The feature that stands out at this site is a tryptophan on the target, a broad aromatic surface among charged and polar neighbors. The target is 5-carboxymethyl-2-hydroxymuconate delta-isomerase from Pseudomonadota (the sequence may be one domain of it), and the binder is a 79-residue minibinder. The structures and the direction of every binding change below were computed, and no measurement has confirmed them.

Target: MPNVIIEVSHDHLISQPDNLLARVNDTLWQSGNFKLQSDIKSRIYYPNHALVGLTDSGDEAFVMAHFYLMPGRDDATIQSLAQRIADAIKAHLQQFESEVPVGSLQICVNSTTLSANYVKQYVEFK
Starting binder: SLERRKERRAKSVNMYIMLAQDPTMDINLDRSKESLRQLGELARRQGIDASEMERELAGATSIADGVRVAQAFAASLAQ

Predicted structure:
Amino acid sequence: MPNVIIEVSHDHLISQPDNLLARVNDTLWQSGNFKLQSDIKSRIYYPNHALVGLTDSGDEAFVMAHFYLMPGRDDATIQSLAQRIADAIKAHLQQFESEVPVGSLQICVNSTTLSANYVKQYVEFK
Amino acid sequence: SLERRKERRAKSVNMYIMLAQDPTMDINLDRSKESLRQLGELARRQGIDASEMERELAGATSIADGVRVAQAFAASLAQ
């Protein structure tokens, strides 16, 4: 852990998605809250169908990030990490031109603390 | 293969360089040095010589030093 799952309402809204994922992982790393950078994992998904309220789905967009982490951090720290993720997404969108023209976009980050029942195994292939 | 492992490490090191030079990133020297140290550790476990990079990294006192160390390591992986 940690893991970030990024849902993006419109296909091709995120230009250079590997660079966004690198930014998200690095802003979490730079926070000093994680001991091993390879524990930080992120990915982008596109839903088959998306809608913002009762609006035309072509002009209003969203990015919804689900941030998962182990228990033991206080709420202020978790809020700061979630804000770092939101800021990284915003900075990326402002730096790189979208292939999909939209009139507005919402960036949302939700944080979920996992139970202690999380299992991780490391495997090396030679 | 060793060549594929070198390619993967070069991609990781080049991504580090890109992020370290990005003015919108809040870059901390100690975290950036630790990031490179962990990349070097992974490279060594994969049979790649990272000893020169690790020696140069220990003497790095700025982000620019770290970028130069990383650039030299990436170049060595391409050989």

That tryptophan is target Trp29. The binder's helix 2 covered it with Arg31, Glu34 and Ser35, while helix 1 (Met15, Met18, Leu19) lay along target Asn19, Ala22, Arg23 and Asp26. The loop between the helices added a salt bridge from binder Asp22 to target Arg23. All mutations are in the binder, and each step is compared with the running best.

### Step 1: positions 19, 26, 28 and 31

The mutations were p.Leu19Thr (helix 1), p.Asp26Tyr and p.Asn28Thr (loop), and p.Arg31Val (helix 2). Leu19 rested against target Ala22, Arg23 and Asp26. Asp26 only grazed target Gln30 and Arg84, and the backbone of Asn28 hydrogen-bonded to Gln30. Arg31 did the most: it lay against target Trp29, Gln30 and Gly32, and its side chain hydrogen-bonded to the backbone of Trp29 and Phe34.

With all four made, the binder was predicted to bind the target far worse, so the running best stayed the starting design. The model could not place the variant reliably, so there are no new contacts to read. Valine cannot replace arginine's charge or hydrogen bonds, which may be part of the reason, but the four were not separated.

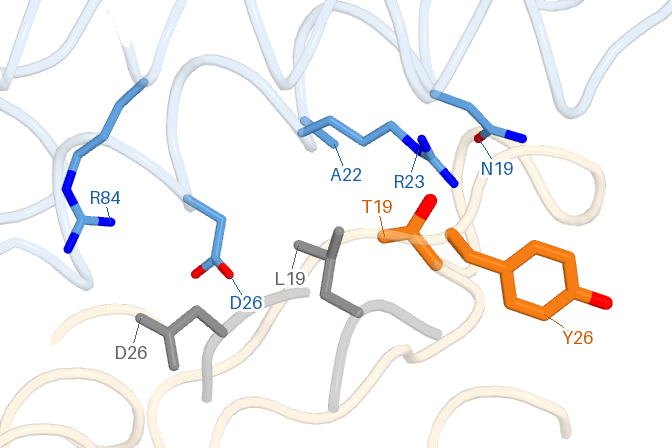
Close-up of p.Asp26Tyr and p.Leu19Thr laid onto the earlier design's pose, with the old side chains gray, the new ones orange, and target Asn19, Ala22, Arg23, Asp26 and Arg84 blue. These views use one predicted model apiece and draw its polar contacts as dashes; only those that persist from model to model count as bonds in the text.

### Step 2: positions 25 and 32

Here the mutations were p.Met25Ile in the loop and p.Ser32Asp on helix 2. Met25 sat against target Arg23, Asp26 and Thr27; Ser32 had only a marginal contact with target Gln30.

Scored as a pair, the predicted verdict was a loss, and the running best was kept. Ile25 held only faint contact with target Arg23 and Asp26 and none with Thr27, while Asp32 touched Gln30 as lightly as serine had. The shorter, branched isoleucine probably reached less of the surface than methionine.

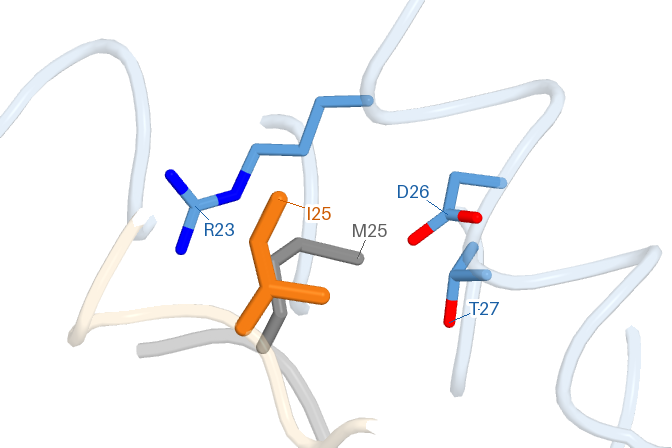
Close-up of p.Met25Ile with target Arg23, Asp26 and Thr27.

### Step 3: positions 24 and 35

This step combined p.Thr24Asp in the loop with p.Ser35Gly on helix 2. Thr24 hydrogen-bonded to target Arg23. Ser35 touched target Trp29 and hydrogen-bonded to Gln37.

Note on the pair: it was predicted to improve affinity for the target, and it became the running best. Asp24 now sat against target Ala91, and Gly35 kept only slight contact with Trp29 and Gln37. Contacts were lost, so they don't explain the gain; glycine's small size may have eased the fit beside Trp29.

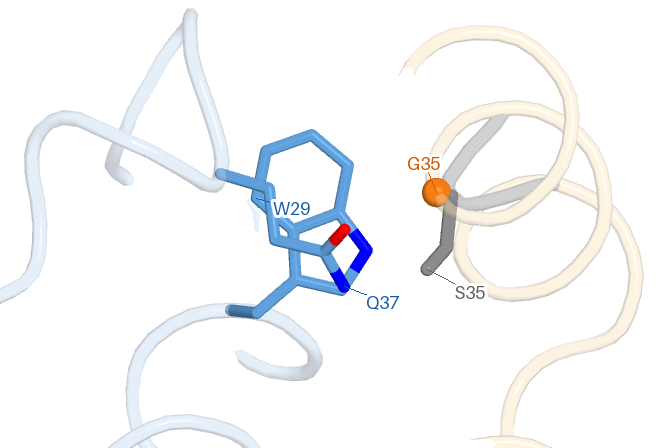
Close-up of p.Ser35Gly with target Trp29 and Gln37.

### Step 4: positions 19, 25, 34 and 39

The set was p.Leu19Tyr, p.Met25Gln, p.Glu34Val and p.Leu39Lys. Leu19 and Met25 held their contacts around target Arg23 and Asp26, Glu34 lay against Trp29, and Leu39, also on helix 2, just brushed Gln37.

From what the model said, the set likely diminished binding severely, and it was dropped. No trustworthy pose came back. Two nonpolar contact residues had become bulkier or more polar, a plausible cause, though the blame can't be divided.

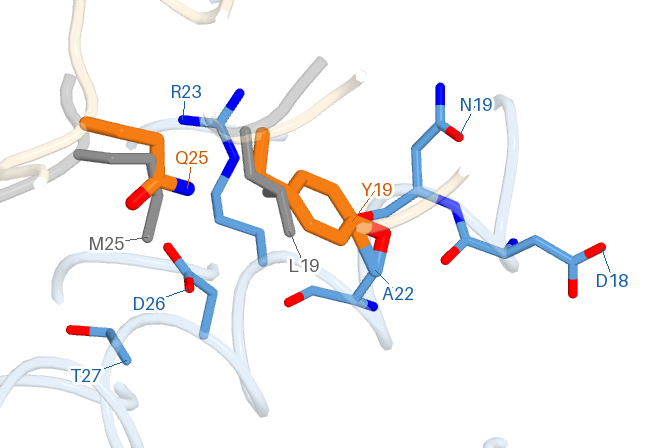
Close-up of p.Leu19Tyr and p.Met25Gln with target Asp18, Asn19, Ala22, Arg23, Asp26 and Thr27.

### Step 5: positions 27, 28, 31 and 71

Next came p.Ile27Ala and p.Asn28Asp in the loop, p.Arg31Tyr on helix 2 and p.Gln71Arg on helix 4. Ile27 rested on target Gln30, Asn28 gave its backbone hydrogen bond to the same residue, and Arg31 held Trp29, Gln30, Gly32 and Phe34 as before. Gln71 had no lasting target contact.

Tried together, they made binding to the target drop sharply, per the model, and the running best did not change. The placement was again too uncertain to interpret. Tyrosine, like valine in step 1, lacks arginine's positive charge, which fits both results without proving the cause.

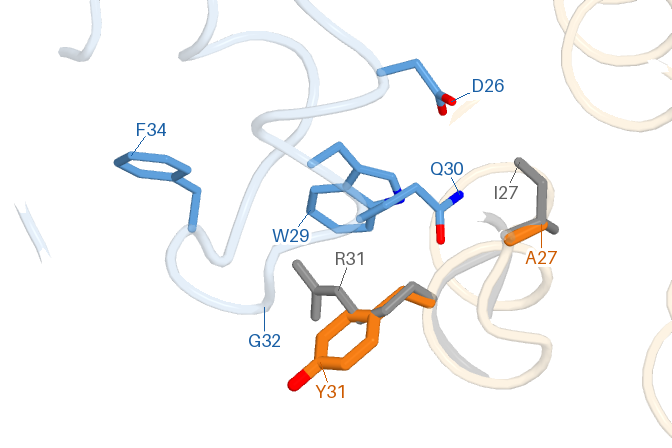
Close-up of p.Arg31Tyr and p.Ile27Ala with target Asp26, Trp29, Gln30, Gly32 and Phe34.

### Step 6: positions 32 and 39

Both mutations were on helix 2: p.Ser32Pro and p.Leu39Trp. In the running best, Ser32 hydrogen-bonded to target Gln30, and Leu39 skimmed Gln37.

The predicted interaction between the target and this variant suffered badly, so it was not carried forward. No pose could be relied on. Proline tends to disrupt helices and has no hydroxyl to offer Gln30, so it is a reasonable suspect, with the bulky tryptophan as another.

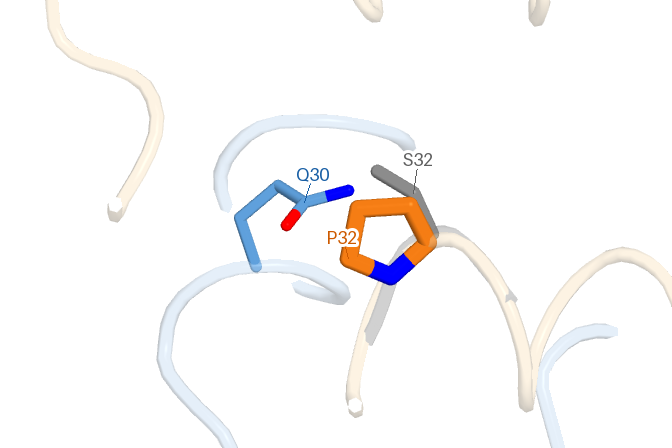
Close-up of p.Ser32Pro with target Gln30.

### Step 7: positions 5 and 34

This pair was p.Arg5Met on helix 1 and p.Glu34Lys on helix 2. Arg5 had slight contact with target Phe125 and Lys126, and Glu34 lay against Trp29.

With both made, the binder was expected to bind the target worse, and the running best stood. Met5 lost its target contact, while Lys34 still covered Trp29. Contact at position 34 was therefore not the issue; losing the acid's negative charge near target Lys35 may have been.

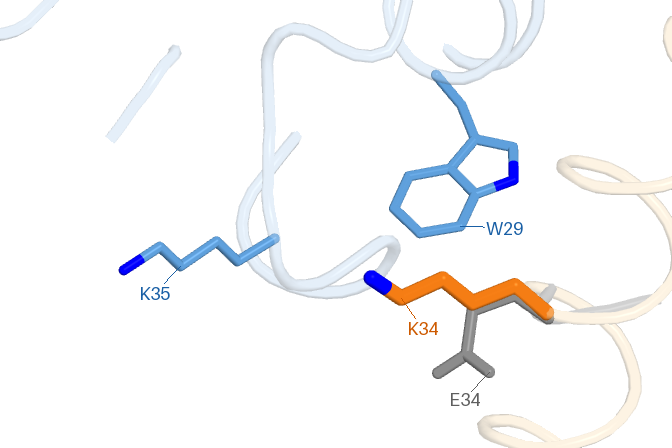
Close-up of p.Glu34Lys with target Trp29 and Lys35.

### Step 8: positions 18, 25, 32 and 34

The mutations were p.Met18Phe, p.Met25Tyr, p.Ser32Asp and p.Glu34Arg. Met18 sat against target Asn19, Met25 against Arg23, Asp26 and Thr27, and Glu34 against Trp29; Ser32 hydrogen-bonded to Gln30.

Scored together, the modelled verdict was a heavy loss, and the set was discarded. With no dependable pose, the new contacts are unknown. Rigid aromatic rings replaced two flexible methionines, which may have fitted poorly, but four contact positions changed at once.

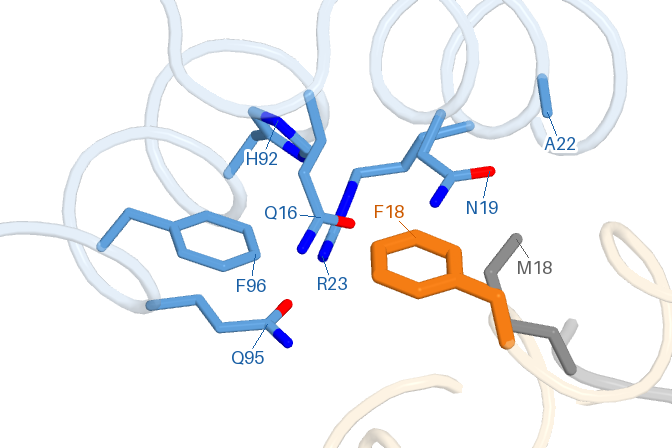
Close-up of p.Met18Phe with target Gln16, Asn19, Ala22, Arg23, His92, Gln95 and Phe96.

### Step 9: positions 25, 28, 38 and 39

Here p.Met25Phe and p.Asn28Asp in the loop joined p.Gln38Tyr and p.Leu39Val on helix 2. Gln38 was the new position: its side chain hydrogen-bonded to the backbone of target Lys35 and Gln37 and rested on Leu36. The other three had the contacts already described.

Note on this set: it was predicted to weaken affinity for the target greatly, leaving the running best in place. The pose was unresolved. Tyrosine lacks glutamine's amide and is bulkier, so it may not have kept those backbone hydrogen bonds.

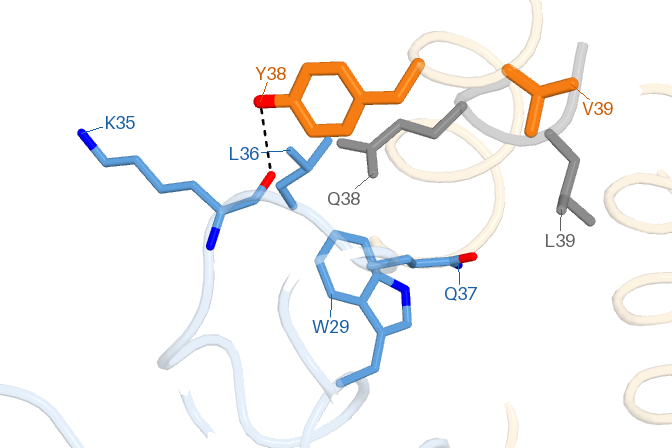
Close-up of p.Gln38Tyr and p.Leu39Val with target Trp29, Lys35, Leu36 and Gln37.

### Step 10: positions 18 and 28

The pair was p.Met18Ile on helix 1 and p.Asn28Leu in the loop. Met18 touched target Asn19, and Asn28 hydrogen-bonded to Gln30 through its backbone.

From what the model said, the pair likely diminished binding, and it was set aside. Leu28 kept the backbone hydrogen bond, but Ile18 lost its target contact and Asp24 came away from Ala91, while Met15 gained Ala22. Isoleucine's shorter reach probably cost the Asn19 contact.

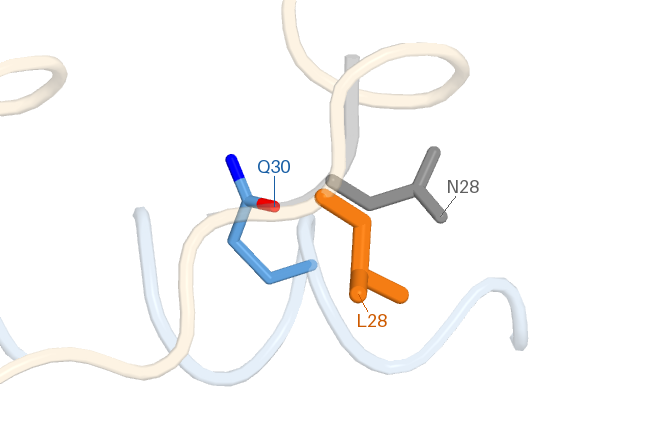
Close-up of p.Asn28Leu with target Gln30.

### Step 11: positions 19 and 35

This step paired p.Leu19Tyr on helix 1 with p.Gly35Leu on helix 2. Leu19 lay against target Ala22, Arg23 and Asp26; Gly35 had slight contact with Trp29 and Gln37.

Tried together, they made binding to the target fall steeply, per the model, and the running best held. No pose was convincing. Both replacements were larger, so crowding is a fair guess, without saying which mattered more.

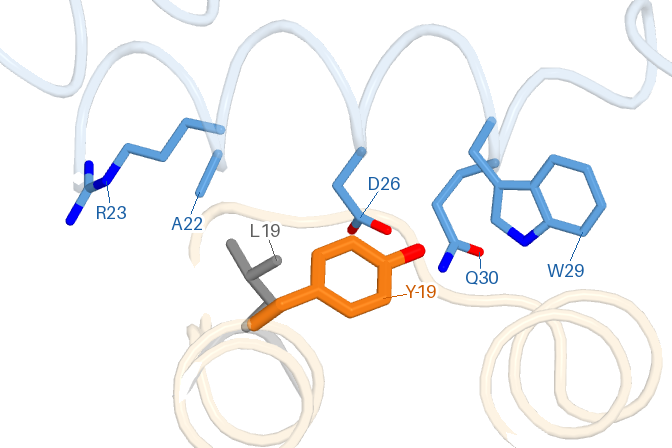
Close-up of p.Leu19Tyr laid onto the earlier design's pose, with target Ala22, Arg23, Asp26, Trp29 and Gln30.

### Step 12: positions 11, 18, 26 and 32

The mutations were p.Lys11Asp and p.Met18Ile on helix 1, p.Asp26Asn in the loop and p.Ser32Pro on helix 2. Lys11 had no steady target contact. Met18 touched target Asn19, Asp26 now formed a salt bridge with target Arg84, and Ser32 hydrogen-bonded to Gln30.

The predicted interaction between the target and this variant suffered greatly, and nothing was carried forward. The model settled on no clear pose. Asparagine has no charge with which to keep the salt bridge, one likely contributor among four.

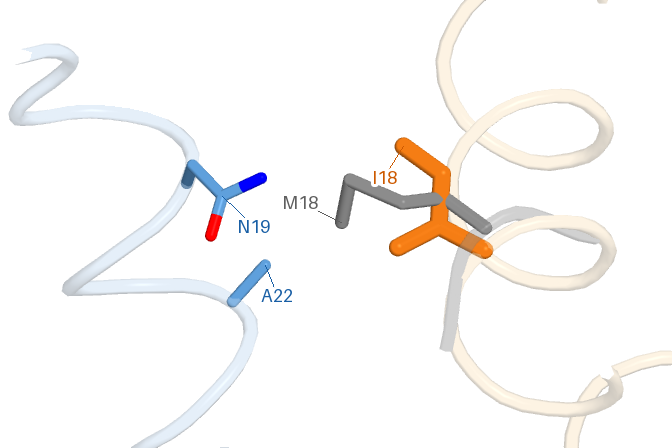
Close-up of p.Met18Ile laid onto the earlier design's pose, with target Asn19 and Ala22.

### Step 13: positions 18 and 38

The pair was p.Met18Glu on helix 1 and p.Gln38Leu on helix 2. Met18 rested on target Asn19; Gln38 hydrogen-bonded to the backbone of Lys35 and Gln37 and covered Leu36.

With both made, the binder was predicted to bind the target far worse, so the running best was retained. Glu18 hydrogen-bonded to Asn19, Met15 picked up Asn19 and Ala22, and Leu38 moved onto Trp29. Leucine could not replace the lost side-chain hydrogen bonds, which may have outweighed those gains.

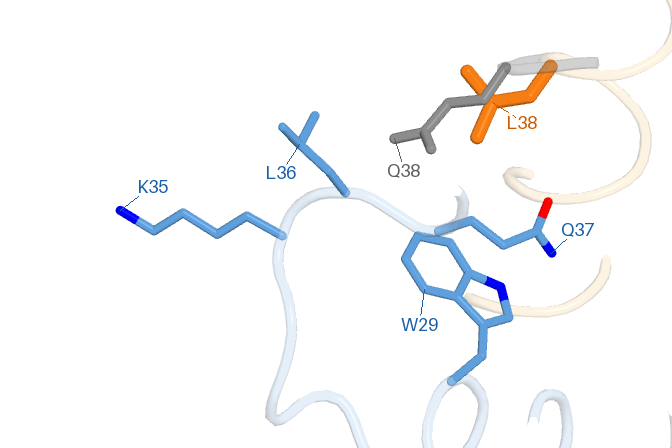
Close-up of p.Gln38Leu with target Trp29, Lys35, Leu36 and Gln37.

### Step 14: positions 9 and 24

This step joined p.Arg9Gln on helix 1 with p.Asp24Thr, which restored the starting residue in the loop. Arg9 had no steady target contact; Asp24 sat against target Ala91.

Scored as a pair, the predicted verdict was a gain, and it became the running best. Thr24 hydrogen-bonded to target Arg23 again, and Gln38 added contact with Trp29. Those contacts may have helped, but the share due to Gln9, which still touched nothing on the target, is unknown.

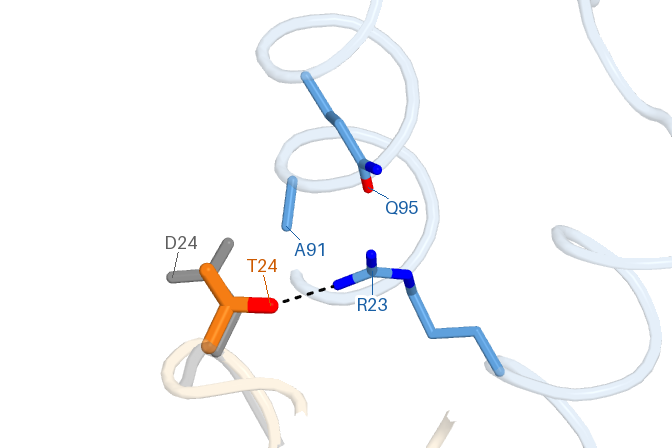
Close-up of p.Asp24Thr with target Arg23, Ala91 and Gln95.

### Step 15: positions 32 and 34

Both mutations were on helix 2: p.Ser32Glu and p.Glu34Thr. Ser32 hydrogen-bonded to target Gln30, and Glu34 lay against Trp29.

Note on the pair: it was predicted to weaken affinity for the target severely, and the running best remained. Glu32 had only a passing contact with Gln30, Thr34 stayed on Trp29, and Gln38 lost Trp29. The bulkier, charged glutamate probably suited the Gln30 contact less well than serine.

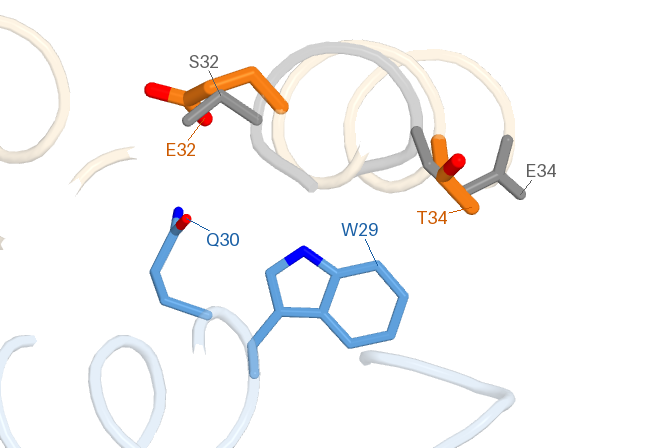
Close-up of p.Ser32Glu and p.Glu34Thr with target Trp29 and Gln30.

### Step 16: positions 14, 16, 44 and 76

The mutations were p.Asn14Arg and p.Tyr16Phe on helix 1, p.Arg44Lys on helix 2 and p.Ser76Arg on helix 4. None of the four old residues had a steady target contact.

From what the model said, the set likely enhanced binding, and it became the running best. The new residues didn't touch the target either, so the contacts don't explain the gain. An effect on the binder's own fold is possible, but untested.

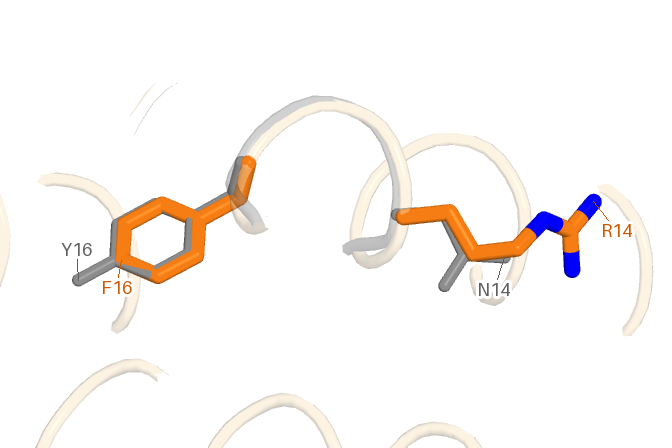
Close-up of p.Asn14Arg and p.Tyr16Phe, with no target residue close enough to be drawn.

### Where the design ended up

The step 16 design was the overall best, predicted to bind far better than the start. It carries p.Arg9Gln, p.Asn14Arg, p.Tyr16Phe, p.Ser35Gly, p.Arg44Lys and p.Ser76Arg; position 24 is threonine again.

Final binder: SLERRKERQAKSVRMFIMLAQDPTMDINLDRSKEGLRQLGELAKRQGIDASEMERELAGATSIADGVRVAQAFAARLAQ

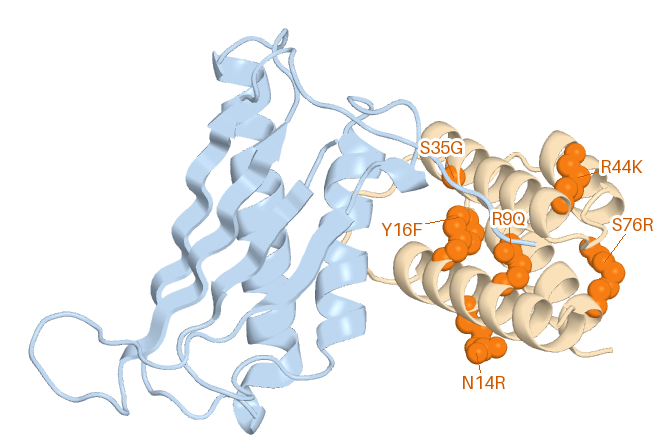
The whole final complex, with the target pale blue, the binder pale orange, and the side chains that differ from the start shown as orange spheres.

### What this target wants from a binder

The predictions favor a long, positively charged arginine at position 31, against target Trp29 and the neighboring backbone, and a glutamine at 38 that hydrogen-bonds to the backbone of Lys35 and Gln37. At 34 they favor glutamate: valine, lysine, arginine and threonine all came in losing sets, even where contact with Trp29 survived.

On the helix 1 side, they favor leucine at 19 and flexible methionines at 18 and 25. In the loop, aspartates at 22 and 26 pair with target Arg23 and Arg84, though 22 was never varied. Small serine suits 32; proline and the acids there all came in losing sets. Glycine at 35 arrived with a gain, and leucine there with a large loss.

What to avoid, on these predictions, is bulk at 19 or 35, proline at 32, and uncharged replacements for Arg31. Nearly all of these mutations were tested in company, so treat each lesson as a lead. Position 24 is unsettled, since aspartate and threonine each arrived with a gain, and the gain in step 16 shows that residues away from the interface can matter to the prediction too.